Engineer: The target is a TfoX/Sxy family protein from Eubacteriales: MASSAEYVQFVCEQMRGAGEVTCRKMFGDYCLYCNGKVLGLVCDDVVYLKPTPTVQQRLPDAPRLPPYQGARPQVVLEELEDTDFLTQLIGDMWTELPFPKPKKAKRDAK

The starting binder is a nanobody, numbered sequentially along its chain: QVQLQESGGGLVQAGGSLRLSCAASGNISSIKIMGWYRQAPGKEREFVAAIHRSGRLLYADSVKGRFTISRDNAKNTVYLQMNSLKPEDTAVYYCASILRSYWGQGTQVTVSS

Folding the sequences together gives this model.
């Protein structure tokens, strides 16, 4: 019933209060962005956030799990309905994240 | 409203093998990932292995190549085959479900040198 694309759209919508939240499909998973920074991943309909100090402090009981083999454990985000909480969490964790390396000319995929 | 029951722990010599089982019951339809964590005295609980509903497998670097996670969907049971055991593997092993974070009560694994 629910597809990965449908779930990912819902995830992005729930986080919209924090800024321009987008999801890009990459290698069968989705990379989750806010205002140009990577927040984490959506893999197999599970949301993983980078374990910044803010995320770890505010979600101390959340499971830690690698999103894929070889990755370091990240924080599984289980609650997606409290949009005020998400807005504050994402906004604050954002200050702890780097901008990604600049990308050169977009690919010929439009 | 999910119960997880581990079994198969015990005492084993270094180099030996054990197989842990985790049976899930109750309202299990929301579980997307079943996994194993372990905790040694005085240490934080750490990830060991997980299996996604899709069949995707994950292992901590410290156990990869020695441990194998598998699933019997008919029995709603997940297994952890632990080979080439080391004293460092001594811990309480916990079964966990993810996206409705339920935990079993744990099973002790002791590896003697």

Where do they meet?

Analyst: The nanobody covers the target's Pro63 to Gln69 loop and nearby Val46 and Val76. Its CDR2 faces the target's Asp29 and Asp44, while CDR3 reaches Glu78. All structures and outcomes here are computed, with nothing measured. Each variant is compared with the parent, the best design so far.

Engineer: What does Ser101Lys do in CDR3?

Analyst: It underperforms badly in silico. Ser101 touches the target's Pro63 and hydrogen-bonds to Glu78. Lysine might seem a natural partner for that acid, but the variant has no reliable placement on the target.

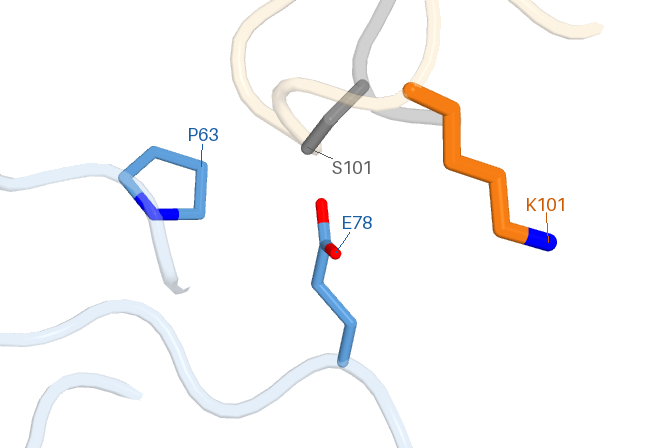
Ser101Lys laid onto the parent's pose near target Pro63 and Glu78, with the old side chain gray, the new one orange and target residues blue. These views use one predicted model apiece and draw its polar contacts as dashes; only those that persist from model to model count as bonds in the text.

Engineer: And Leu57Ser in CDR2?

Analyst: This also underperforms by a wide margin, with no dependable pose. Leu57 only grazes the target's Gln69, so its contacts don't explain the loss.

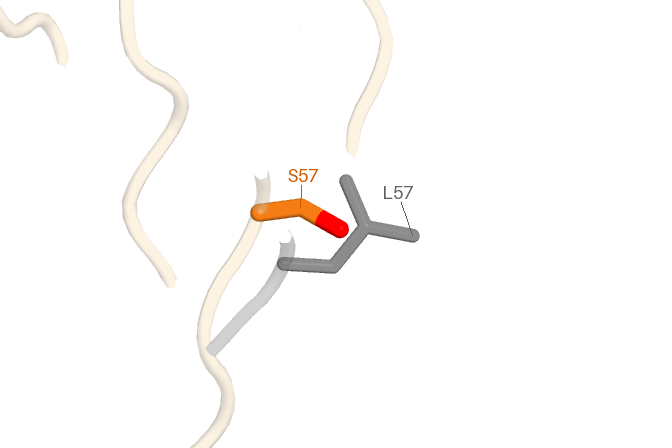
Leu57Ser, with no target residue close enough to draw.

Engineer: What about Ser101Leu?

Analyst: It outperforms the parent in silico and is carried forward. Leucine keeps the contact with the target's Pro63 and bonds to Glu78 through its backbone, although binder Ile98 loses Val76. A hydrophobic side chain probably suits the proline ring better than serine does.

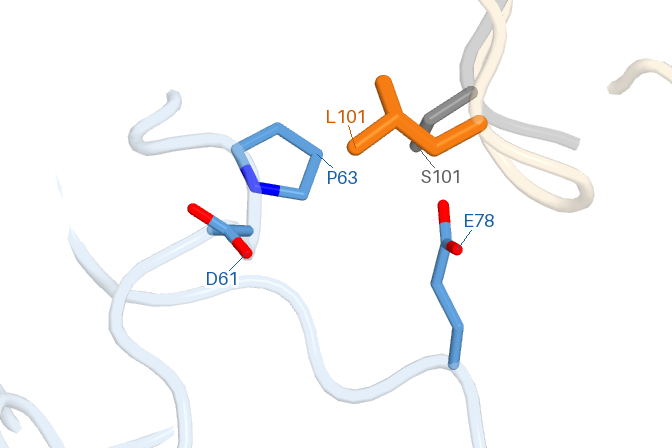
Ser101Leu beside target Asp61, Pro63 and Glu78.

Engineer: How does Ile98Gln fare, also in CDR3?

Analyst: It heavily underperforms. Ile98 rests against the target's Pro63, whereas glutamine leaves the complex without a convincing pose. A polar amide may be a poor match for this nonpolar surface.

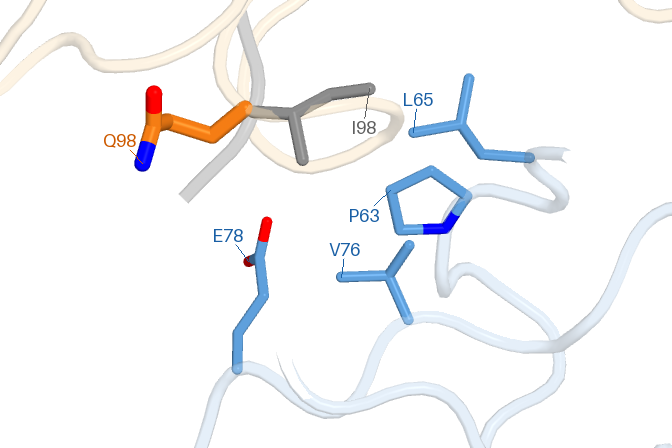
Ile98Gln laid onto the parent's pose near target Pro63, Leu65, Val76 and Glu78.

Engineer: And Leu58Ile in CDR2?

Analyst: That outperforms in silico and becomes the parent. Leucine contacts the target's Leu65, Tyr68 and Gln69; isoleucine sits against Pro66 and Tyr68. Branching nearer the backbone may fit those rings better. Binder Arg100 also gains a backbone hydrogen bond to Glu78.

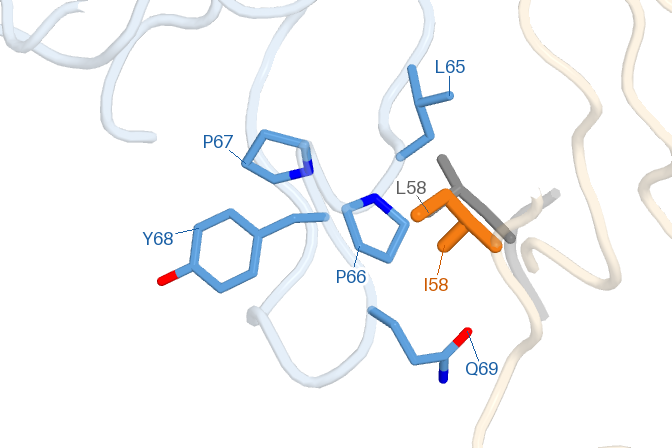
Leu58Ile along the target loop from Leu65 to Gln69.

Engineer: What happens with Arg100Asn and Leu101Tyr together?

Analyst: The pair underperforms. Asn100 gives up the backbone bond to the target's Glu78. Tyr101 spreads across Asp61, Ala62, Pro63 and Glu78, hydrogen-bonding to the backbone of Val76 and Glu78, and binder Trp103 reaches Pro63. However, binder Lys32 loses Val46, Ser54 its bond to Asp44, and Arg56 its salt bridge to Asp29. Local gains may come at the expense of the other loops, though neither swap can be singled out.

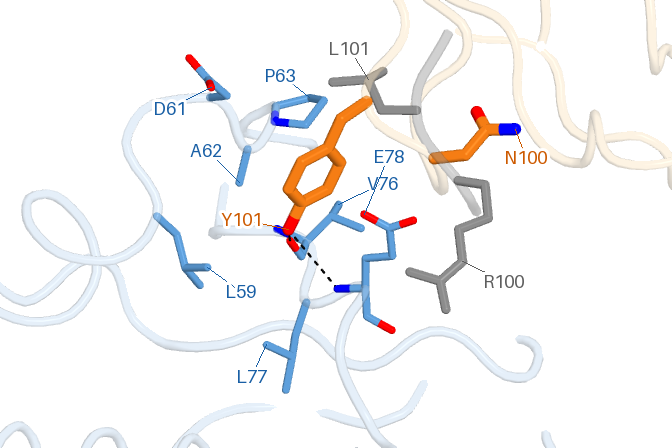
Arg100Asn and Leu101Tyr near target Asp61, Pro63, Val76 and Glu78.

Engineer: And Arg100Thr alone?

Analyst: It underperforms severely in silico. Threonine hardly reaches the target's Glu78, and the backbone bonds from binder positions 100 and 101 to that acid disappear. The side chain here may help set the loop's shape, even though the backbone does the bonding.

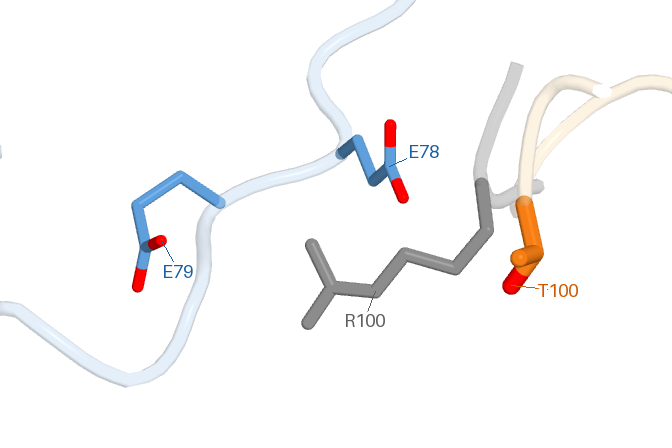
Arg100Thr beside target Glu78 and Glu79.

Engineer: What does Ile33Val do in CDR1?

Analyst: It comes out about level, and the parent stays. Valine contacts the target's Leu65 just as isoleucine does, suggesting the extra carbon matters little. Binder Arg100 loses its bond to Glu78 without an evident penalty.

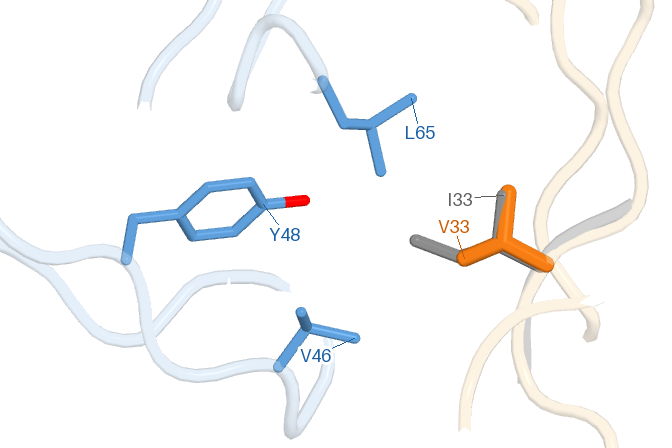
Ile33Val near target Val46, Tyr48 and Leu65.

Engineer: How about Leu101Arg?

Analyst: The variant underperforms by a long way. Arginine lies against the target's Asp61, Pro63 and Glu78, but forms no salt bridge and lacks leucine's backbone bond to Glu78. As with lysine, nearby acids seem insufficient to make a positive charge pay here.

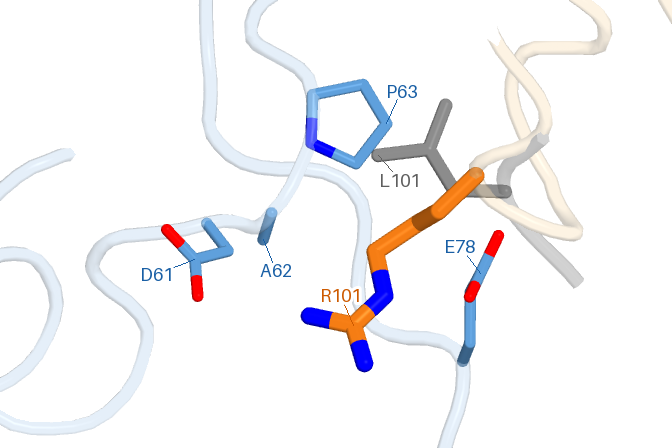
Leu101Arg beside target Asp61, Ala62, Pro63 and Glu78.

Engineer: And Arg56Tyr in CDR2?

Analyst: It sharply underperforms in silico. Arg56 forms salt bridges with the target's Asp29 and Asp44, which neutral tyrosine cannot reproduce, and no trustworthy pose emerges.

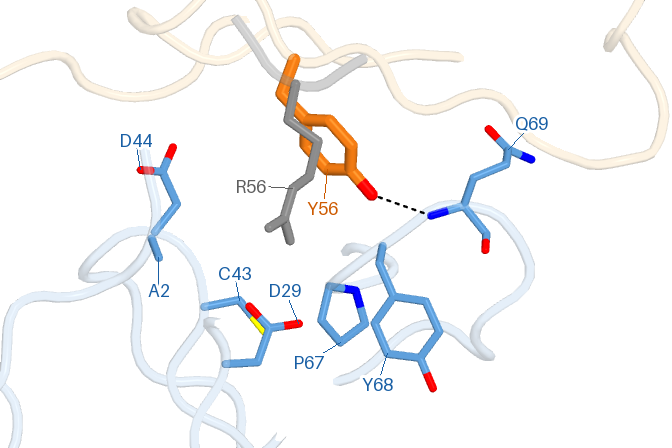
Arg56Tyr near target Asp29, Asp44 and Pro67.

Engineer: What about Ile58Asp with Arg100Tyr?

Analyst: Together they underperform drastically, and the binding mode becomes uncertain. In the parent, Ile58 leans on the target's Pro66 and Tyr68, and Arg100's backbone bonds to Glu78. A carboxylate against those rings is plausibly costly, but either swap could be responsible.

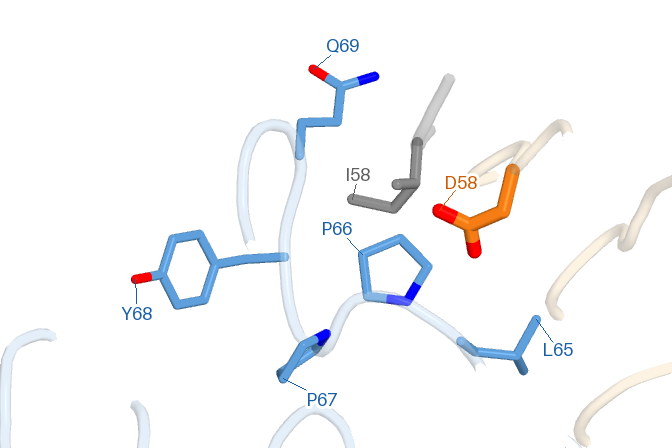
Ile58Asp beside the target loop from Leu65 to Gln69.

Engineer: And Ser54Gly in CDR2 with Leu101Asn?

Analyst: This variant greatly underperforms. Glycine lacks serine's hydroxyl, and the hydrogen bond to the target's Asp44 goes. Asn101 still touches Pro63 and bonds to Asp61's backbone, but binder positions 100 and 101 both let go of Glu78. Binder Leu99 gains Val46, apparently too little to compensate. The swaps' effects can't be separated.

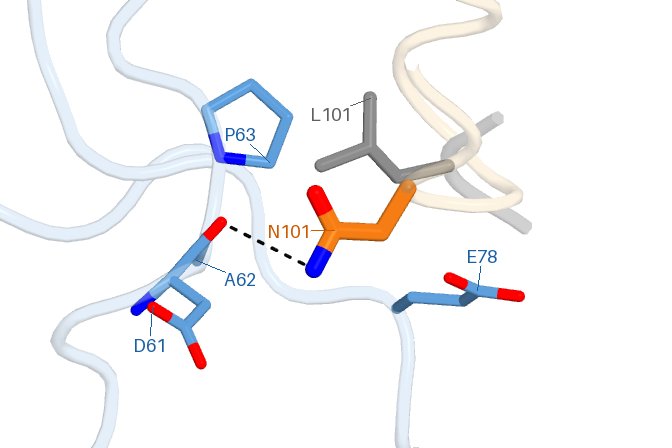
Leu101Asn beside target Asp61, Ala62, Pro63 and Glu78.

Engineer: What does Leu99Lys do in CDR3?

Analyst: It underperforms in silico. Leucine lies against the target's Glu78; lysine hydrogen-bonds to Tyr7 instead of pairing with the acid. Binder His52 gains a bond to Asp44, while Arg56 loses its salt bridge to Asp29, which may account for the decline.

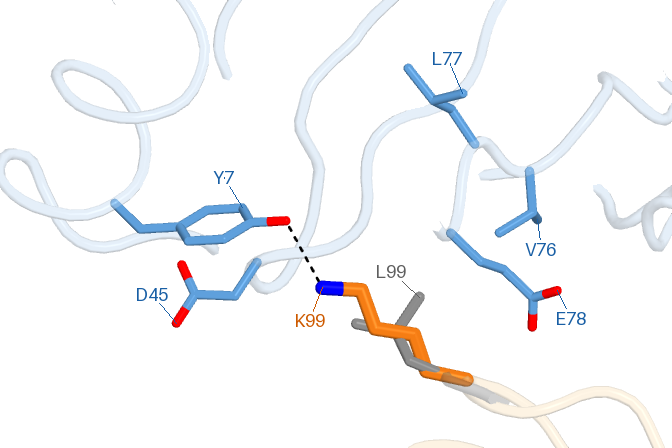
Leu99Lys near target Tyr7, Asp45 and Glu78.

Engineer: How does Ile58Pro compare?

Analyst: It underperforms by a large margin. Proline only brushes the target's Pro66, Tyr68 and Gln69, giving up isoleucine's close fit, and it may also distort the binder's backbone. Added contact from binder Ser54 and Arg56 to Asp44 doesn't rescue it.

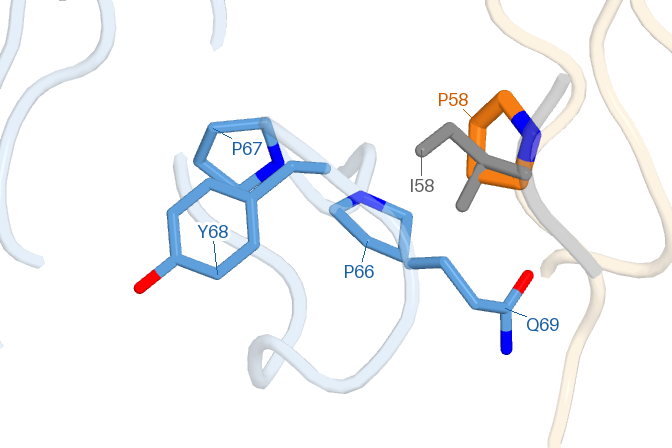
Ile58Pro beside target Pro66, Pro67, Tyr68 and Gln69.

Engineer: And Ile98Phe?

Analyst: The variant strongly underperforms in silico. Isoleucine touches the target's Pro63 and Leu65 in this parent, but phenylalanine keeps only Pro63. Binder Arg100 and Leu101 lose their backbone bonds to Glu78, so the bulky ring may displace CDR3. Hydrophobicity alone seems insufficient.

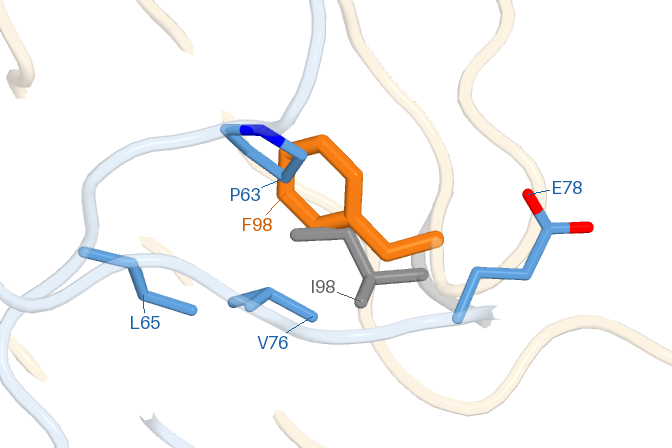
Ile98Phe near target Pro63, Leu65, Val76 and Glu78.

Engineer: What about Ser97Phe with Leu99Gly, both in CDR3?

Analyst: The pair outperforms in silico, giving a new parent. Gly99 trades leucine's contact with the target's Glu78 for a backbone hydrogen bond, and binder Lys32 gains a bond to Tyr7. Neither serine nor phenylalanine at 97 makes lasting target contact. Glycine may let the backbone approach the acid, and phenylalanine may support the loop, but the credit can't be divided.

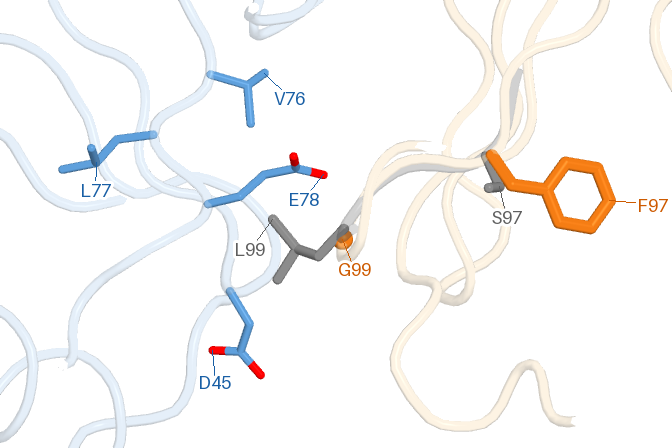
Ser97Phe and Leu99Gly, with target Asp45, Val76, Leu77 and Glu78.

Engineer: And Arg56Lys with Ile98Leu?

Analyst: They underperform badly. Lysine keeps the salt bridge to the target's Asp44 but loses arginine's links to Asp29 and the Pro67 backbone. Leu98 retains Pro63 and adds Val76, while binder Ser54 loses its bond to Asp44 and Arg100 its bond to Glu78. Arginine's broad guanidinium probably spans partners that lysine's amine cannot, although the leucine may share the blame.

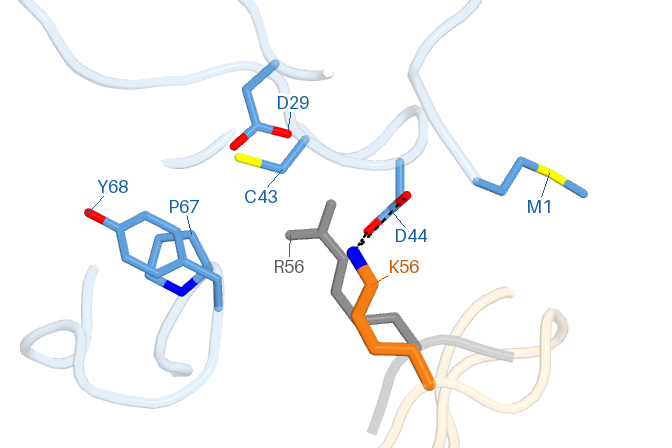
Arg56Lys near target Asp29, Asp44 and Pro67.

Engineer: How do His52Tyr and Ile58Asn fare in CDR2?

Analyst: This combination heavily underperforms in silico, with no settled pose. His52 sits against the target's Asp44, and Ile58 against Pro66 and Tyr68. Tyrosine could crowd the acid, or asparagine could be too polar for the rings; the pair doesn't reveal which.

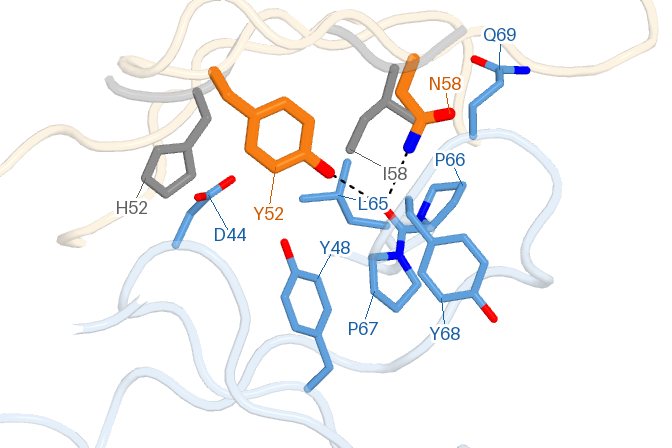
His52Tyr and Ile58Asn near target Asp44, Pro66 and Tyr68.

Engineer: And Arg56Leu?

Analyst: It underperforms severely and cannot be placed with confidence. Leucine offers neither the charge for the target's Asp29 and Asp44 nor a side-chain donor for Pro67's backbone, which likely explains the loss.

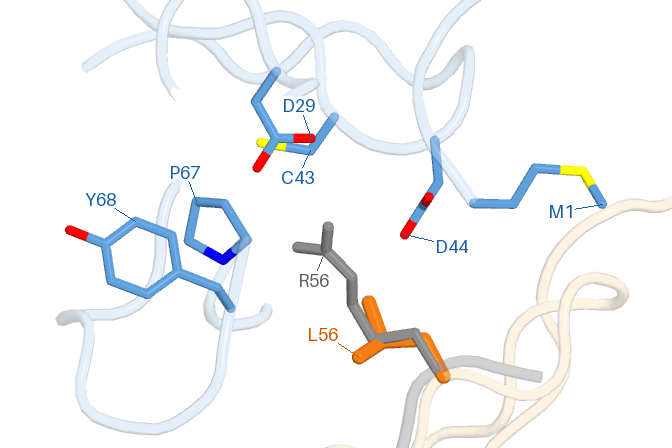
Arg56Leu laid onto the parent's pose near target Asp29, Asp44 and Pro67.

Engineer: Which design is best overall?

Analyst: The one carrying Leu58Ile, Ser97Phe, Leu99Gly and Ser101Leu. It far outperforms the starting nanobody in silico, and its interface is predicted with confidence.

Its sequence is: QVQLQESGGGLVQAGGSLRLSCAASGNISSIKIMGWYRQAPGKEREFVAAIHRSGRLIYADSVKGRFTISRDNAKNTVYLQMNSLKPEDTAVYYCAFIGRLYWGQGTQVTVSS

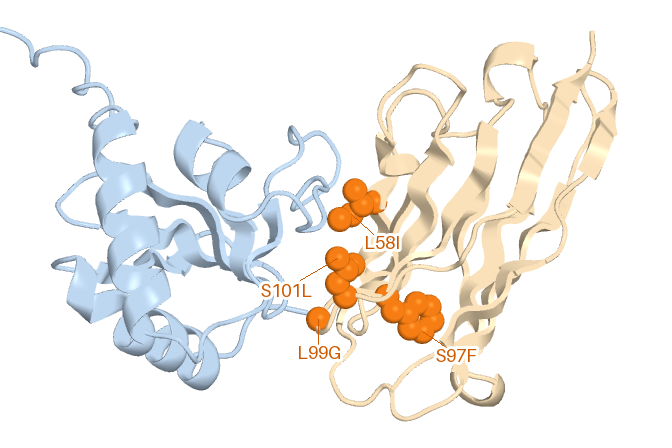
The whole final complex, with the target pale blue, the binder pale orange and side chains that differ from the start as orange spheres.

Engineer: So what does this target want from a binder?

Analyst: The predictions favor hydrophobic side chains of the right shape along its proline-rich loop: binder Ile98 and Leu101 on Pro63, Ile58 on Pro66 and Tyr68, and isoleucine or valine at 33 on Leu65. Framework Phe47 adds to that packing, and Tyr37 bonds to the target's Arg64 backbone, though neither is varied.

At the target's Asp29 and Asp44, they favor Arg56, accompanied by Ser54 and His52 at Asp44. At Glu78 they favor backbone hydrogen bonds from Gly99, Arg100 and Leu101, in a loop that also carries Phe97. Binder Lys32 adds bonds to the target's Tyr7 and Asp45 backbone.

They disfavor replacing binder Arg56 or Arg100, polar or aromatic residues at 98, proline at 58, and serine in place of Leu57. Positive charges at 99 or 101 are also best avoided, however inviting the neighboring acids look.